Fitting a minibinder to the helices of a SiaC family protein

The surface this binder covers is a largely helical face of a SiaC family regulatory phosphoprotein domain-containing protein from Chloracidobacterium. It mixes nonpolar methionine, isoleucine and phenylalanine side chains with a lysine and several acidic residues. The 65-residue minibinder meets it with three strands and nearby loops.

Target sequence: MQTLYIEKTKATPRIAFDAATGILNMEGDSYPENAMHFYQPVLDWLSLYLIESFTPITLNFRLDYFNTSSSKCIITILEMVEHAVKAGRTVTLNWHYYEDDDDMREHGEEFAEDFSIPFKFVAIPS

Starting binder sequence: MRYRLTKKEFLEILEENKDDEIEIEILEIGDFVYVFAFRKRLDKKGKKEETLLGYYSYDKNEINQ

Structure prediction before any mutation:
């Protein structure tokens, strides 16, 4: 299964999902005009990956900003991963936030309340 | 603040926000369907403001039984 790579734009995050290592990275800003159009390839890749592989997953979020329509897509990613966790897969989620960004930290904490995925909160010096 | 709701809780949130503009978005991924509720408002400068109220999900296969 090939690596999924989507180059960062001003409005969309960089996606680097590596099936061989189980390291899944998402970073940057997310406010695409059509969130589902941007995220559909990500969801499709992840759906196949979770079926074909059982390696441990390290999921890294380093988002500077995301709008409400993107949060729907992020939640869907988390739901898919949670189903894998409940089926016995090892997953760690690293939620990165700049030290001075209380809002981004709070978003990660809100997601962690809904999911049984182990979250690690990683402060980034600003 | 929890976004994942039971269907009952989801319907209660719709009723609580019935005077606002509500948009329902539905995603189908694999065997699961996700139903999201967004509240749409304008701020005092006319800029669109959107709030995710919550969502519920169900397994398509359980509905068909």
């Amino acid at each position: 299964m090939q690596t999924l790579y989507i180059e960062k734009t001003k409005a969309t995050p960089r996606i680097a999902f590596d099936a061989a290592t189980g390291i899944l990275n998402m970073e940057g800003d997310s406010y695409p005009e059509n969130a589902m159009h941007f995220y559909q390839p990500v969801l499709d890749w992840l759906s196949l990956y979770l079926i074909e592989s059982f390696t441990p997953i390290t999921l890294n979020f380093r988002l500077d900003y995301f709008n409400t329509s993107s949060s729907k897509c992020i939640i869907t990613i988390l739901e898919m991963v949670e189903h894998a966790v409940k089926a016995g897969r090892t997953v760690t989620l690293n939620w990165h936030y700049y030290e001075d960004d209380d809002d981004m930290r709070e978003h990660g904490e809100e997601f962690a309340e809904d999911f049984s995925i182990p979250f690690k909160f990683v402060a980034i010096p600003s | 603040m929890r976004y994942r709701l039971t269907k009952k809780e989801f319907l209660e949130i719709l009723e609580e926000n019935k005077d606002d503009e509500i948009e329902i978005e539905i995603l189908e991924i694999g065997d699961f369907v996700y139903v999201f509720a967004f509240r749409k408002r304008l701020d005092k400068k006319g800029k669109k403001e959107e709030t995710l109220l919550g969502y519920y999900s169900y397994d398509k296969n359980e509905i068909n039984q």

All structures and binding effects described here come from computation, not measurement. Each mutant alters the parent sequence, meaning the best binder design so far.

The first mutant changes Leu27 to Met and Thr51 to Asn, and the predicted effect is neutral. On the binder's first strand, methionine keeps leucine's contacts with target Met36 and Thr76 and also reaches Lys72, so a flexible nonpolar substitute seems acceptable. Position 51, on the third strand, only grazes target Thr68 either way. The parent sequence stays.

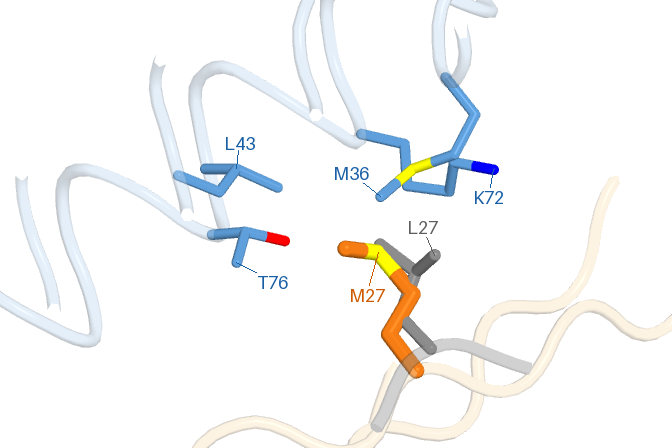
Leu27 to Met near target Met36, Lys72 and Thr76, with the old side chain gray, the new one orange and target residues blue. Each close-up shows one of several predicted models, with close polar atoms joined by dashes; a bond that most other predictions lack is treated as absent in the text.

Gly30 to Asn with Ser57 to Gln ranks better. Neither original residue has a steady target contact. Now the binder's Asn30, in a loop, hydrogen bonds to target Ser47, and its Gln57, on the third strand, to target Glu79 and His83. The longer amides probably bridge gaps the small residues cannot, though their contributions are not separated. Both join the parent sequence.

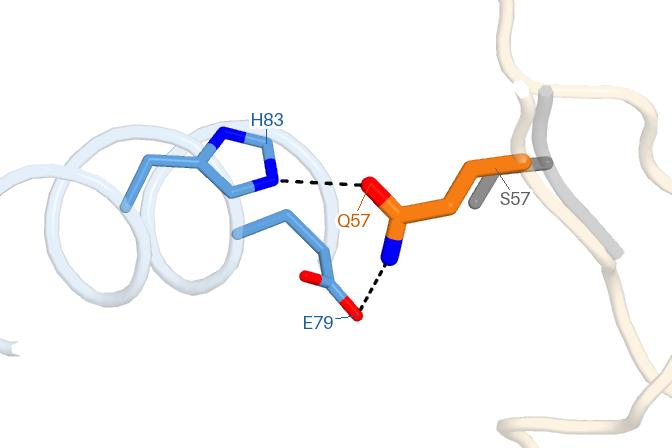
Ser57 to Gln, with target Glu79 and His83.

Arg4 to Met with Tyr34 to Asn is predicted to impair binding severely. In the parent sequence, the loop residue Arg4 forms a salt bridge with target Glu79, makes backbone hydrogen bonds with Asp114 and rests against Asp114 and Phe115. The binder's Tyr34, on the second strand, covers target Thr76 and Glu79. The mutant cannot be placed reliably, perhaps for want of the charge, the ring or both.

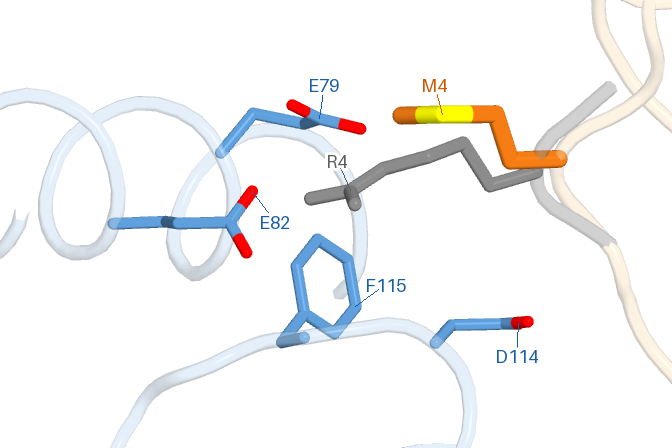
Arg4 to Met, with target Glu79, Glu82, Asp114 and Phe115.

Leu27 to Gln, alone, ranks far worse. Leucine sits against target Met36 and Thr76, whereas glutamine only brushes them and Lys72. Since the similarly sized methionine is tolerated, the likely problem is a polar amide on a patch that prefers nonpolar contact.

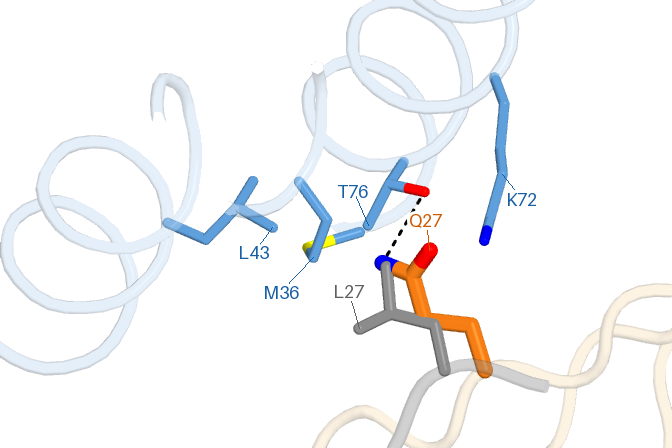
Leu27 to Gln, with target Met36, Leu43, Lys72 and Thr76.

For Tyr3 to His with Gln57 to Tyr, the predicted effect is negative. In the binder's opening loop, histidine keeps the backbone hydrogen bond to target Asp114 but loses tyrosine's contacts with Ile75 and Phe111. At position 57, the hydrogen bonds to target Glu79 and His83 disappear. Either loss could explain the decline.

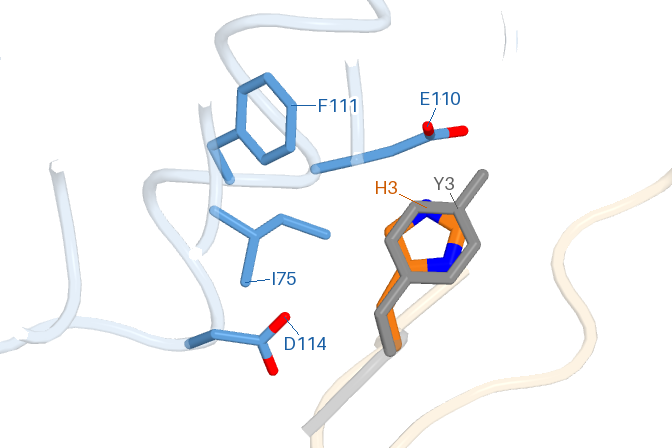
Tyr3 to His, with target Ile75, Phe111 and Asp114.

Arg4 to Glu with Phe38 to Tyr is predicted to be very harmful, and no dependable complex emerges. Glutamate puts a negative charge where arginine meets the target's acidic Glu79 and Asp114, making repulsion plausible. The hydroxyl added to the second strand's Phe38, which lies against target Thr68 and Lys72, may also contribute.

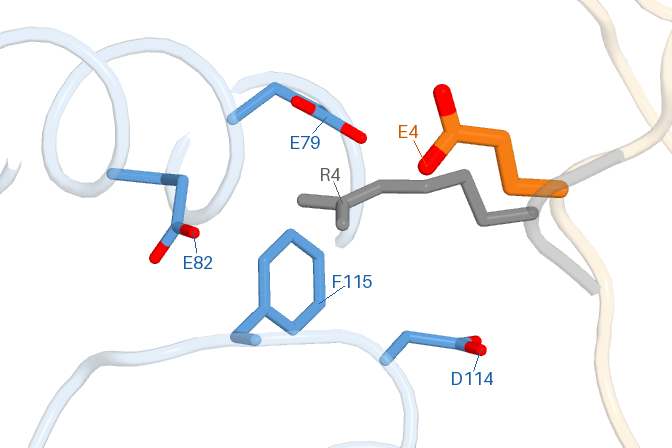
Arg4 to Glu, with target Glu79, Glu82 and Asp114.

Changing Glu50 to Leu and Tyr55 to Leu gives a mutant that ranks far worse. Both sit on the third strand, where Glu50 touches target Thr68 and Tyr55 lies across target Ile75 and Glu79, hydrogen bonding to the latter. Leucine's side chain cannot make that bond, but the mutant's placement is too uncertain to show what gives way.

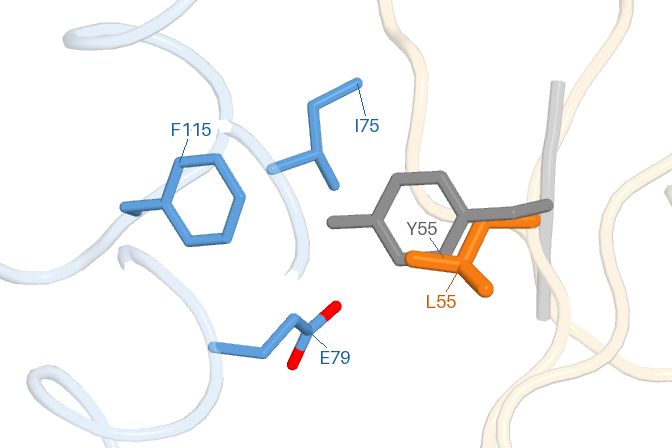
Tyr55 to Leu, with target Ile75, Glu79 and Phe115.

Ile29 to Val is predicted to improve binding. This first-strand residue keeps its contact with target Met80 and gives up Leu43. The binder's Met1 also loses a backbone hydrogen bond to target Glu110, and its Tyr3 loses touch with target Ile75. These losses do not explain the gain, but Val29 enters the parent sequence.

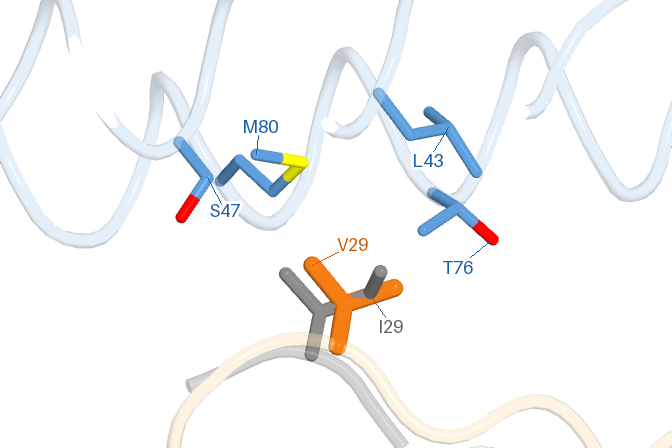
Ile29 to Val, with target Leu43 and Met80.

Tyr3 to Phe with Leu52 to Tyr has a strongly negative predicted effect, leaving no trustworthy bound arrangement. The binder's Tyr3 contacts target Phe111 and Asp114, while its Leu52, on the third strand, skims target Thr68, Ser71 and Ile75. The missing hydroxyl at position 3 could matter, as could crowding at 52.

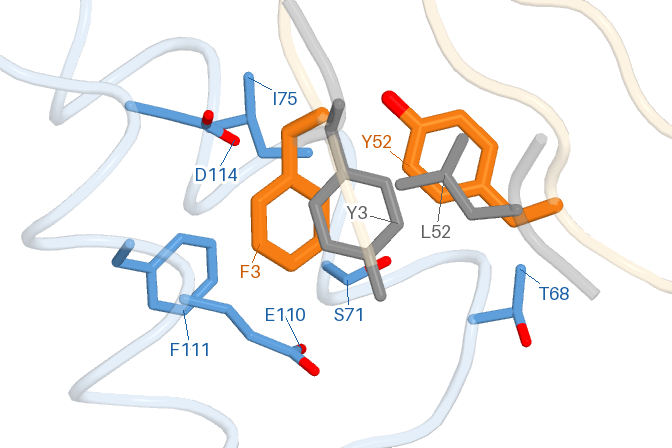
Tyr3 to Phe and Leu52 to Tyr, with target Thr68, Ser71, Ile75, Phe111 and Asp114.

Arg2 to Lys with Phe36 to Leu ranks far worse, and its docking is unresolved. The loop residue Arg2 hardly reaches target Glu113 and Asp114, and lysine preserves its charge. The second strand's Phe36 presses against target Lys72 and Ile75, so losing its broad ring is the likelier cause, though this is not tested alone.

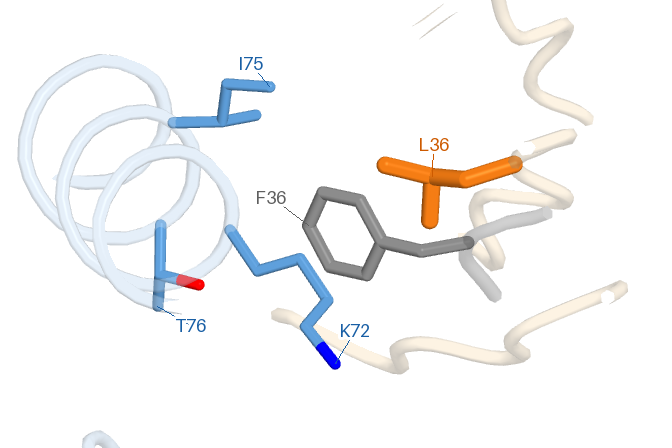
Phe36 to Leu, with target Lys72, Ile75 and Thr76.

By itself, Arg4 to Tyr is predicted to impair binding greatly. Tyrosine still touches target Asp114, but the hydrogen bonds to that residue, the salt bridge to Glu79 and the contact with Phe115 all go. This isolates position 4 and suggests that bulk cannot replace arginine's charge and hydrogen bonding on an acidic patch.

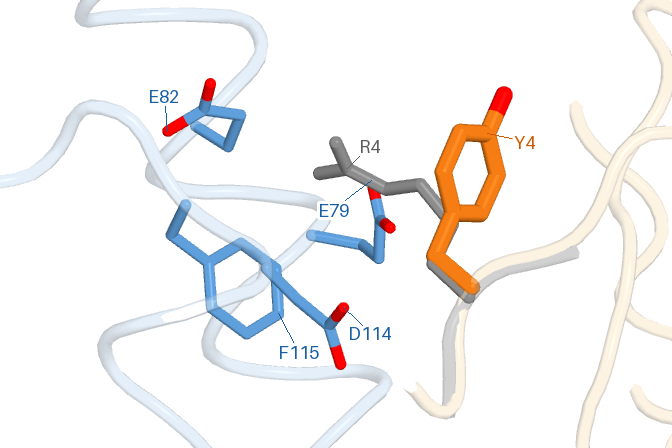
Arg4 to Tyr, with target Glu79, Asp114 and Phe115.

With Tyr34 to Trp and Gln57 to Val, the design ranks far worse and has no convincing placement. Tryptophan may be too large for tyrosine's seat on target Thr76 and Glu79, and valine cannot reproduce glutamine's hydrogen bonds to target Glu79 and His83.

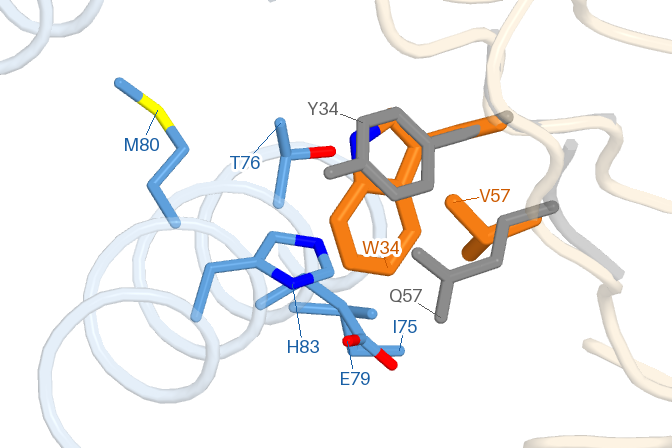
Tyr34 to Trp and Gln57 to Val, laid onto the parent sequence's pose, with target Thr76, Glu79 and His83.

Phe32 to Leu with Lys48 to Leu is predicted to be very harmful. Position 32, on the second strand, still touches target His83, and position 48, on the third, has no steady target contact before or after. The damage may be indirect: the binder's Gln57 loses its hydrogen bonds and its Tyr3 leaves target Phe111, although its Arg4 gains a salt bridge to target Glu82.

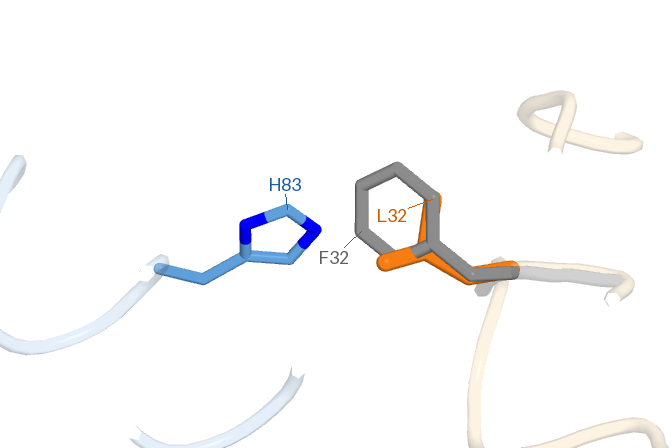
Phe32 to Leu, with target His83.

Arg2 to Tyr ranks worse. Both residues make only glancing contact with target Glu113 and Asp114, and tyrosine also skims Glu110. The contacts offer no clear explanation, though removing a positive charge near these acids may weaken longer-range attraction.

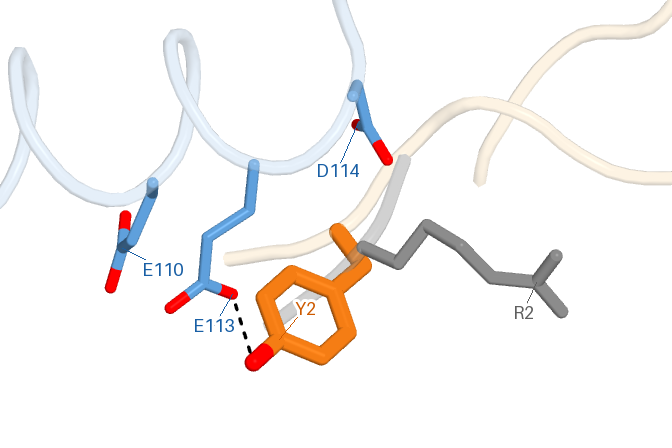
Arg2 to Tyr, with target Glu110, Glu113 and Asp114.

The predicted effect of Leu27 to Tyr with Glu50 to Ser is strongly negative. Tyrosine keeps target Met36 and trades Thr76 for contact and a hydrogen bond with Lys72. Serine retains a backbone hydrogen bond to target Thr68 but no longer nestles against it, and the binder's Tyr3 loses target Phe111. The new bond apparently fails to repay the lost packing.

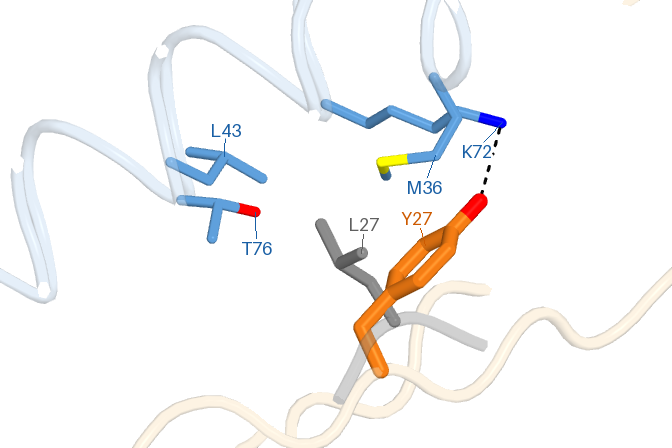
Leu27 to Tyr, with target Met36, Lys72 and Thr76.

Arg4 to Pro with Leu52 to Lys ranks far worse, yielding no reliable complex. Proline lacks both the charge that pairs with target Glu79 and a backbone NH, which may matter for bonding to Asp114. Lysine at 52 adds a potentially awkward charge near target Ile75.

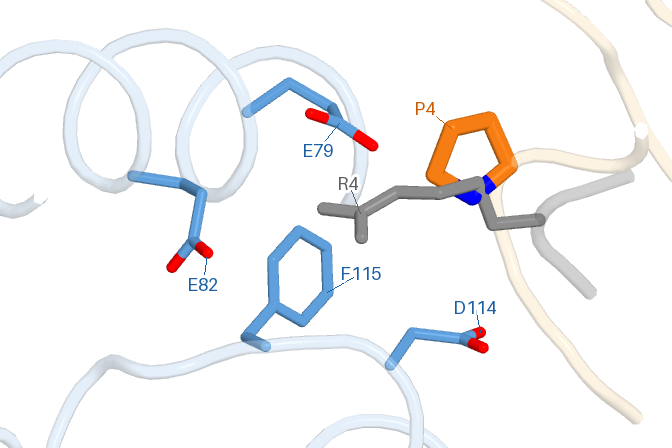
Arg4 to Pro, laid onto the parent sequence's pose, with target Glu79, Asp114 and Phe115.

Arg2 to Lys with Tyr55 to Leu is predicted to impair binding sharply, and the binder's position is uncertain. Arg2 is peripheral, so suspicion falls on losing the ring and hydroxyl that meet target Ile75 and Glu79. Still, each mutation has appeared in another poorly ranked pair, and neither is tested alone.

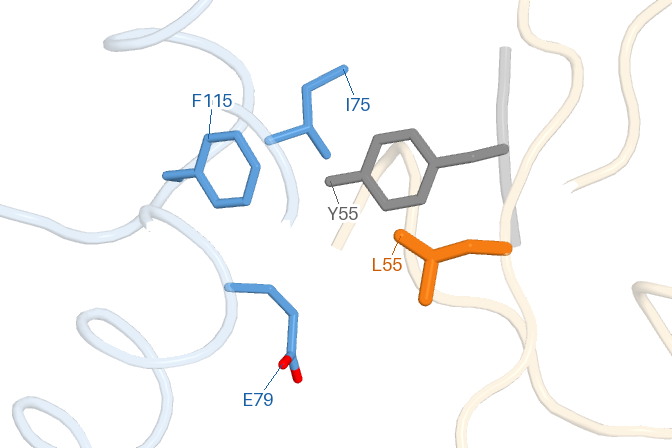
Tyr55 to Leu, with target Ile75 and Glu79.

Phe32 to Trp with Phe38 to Thr is predicted to be helpful. Tryptophan keeps the contact with target His83 using a broader ring. Threonine replaces phenylalanine's packing against target Thr68 and Lys72 with a hydrogen bond to Lys72. The binder's Glu23 gains a salt bridge to that lysine, while its Leu27 loses target Thr76. A more polar setting for the lysine may help, as may the larger ring, and both mutations are kept.

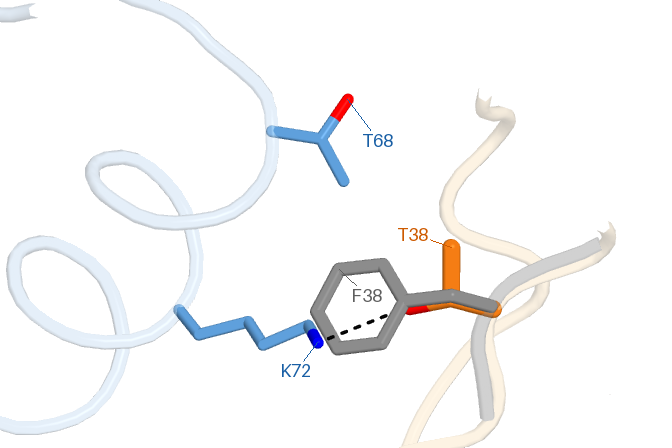
Phe38 to Thr, with target Thr68 and Lys72.

This mutant is the best design overall, carrying Ile29 to Val, Gly30 to Asn, Phe32 to Trp, Phe38 to Thr and Ser57 to Gln. It ranks far better than the start, and its interface is predicted with confidence.

Final binder sequence: MRYRLTKKEFLEILEENKDDEIEIEILEVNDWVYVFATRKRLDKKGKKEETLLGYYQYDKNEINQ

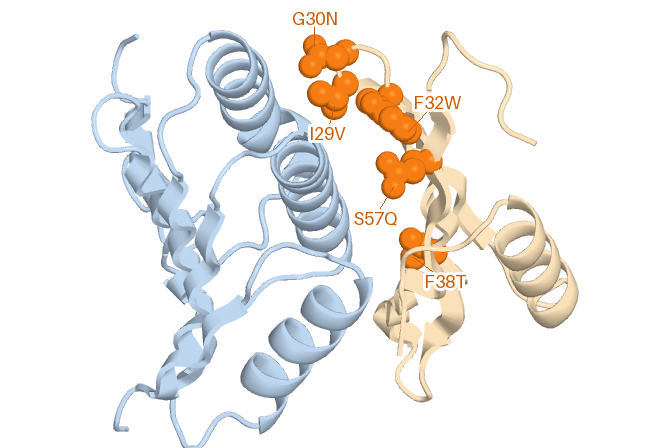
The whole final complex, with the target pale blue, the binder pale orange and side chains that differ from the start as orange spheres.

Against this target, the predictions most clearly favor arginine at binder position 4, facing target Glu79, Asp114 and Phe115, along with leucine or methionine at 27 against target Met36 and valine at 29 against target Met80. Less directly, through paired mutations, they favor keeping the binder's Tyr3, Tyr34, Phe36 and Tyr55 on the helices, with a large aromatic at 32 beside target His83. The preferred polar partners are binder Asn30 for target Ser47, binder Gln57 for target Glu79 and His83, and binder Thr38, Glu23 and Glu25 around target Lys72. The predictions argue against replacing the binder's Arg4, putting a polar group at 27 or exchanging its Arg2 for tyrosine, and they urge caution over shrinking the rings at 32, 36 and 55 to leucine.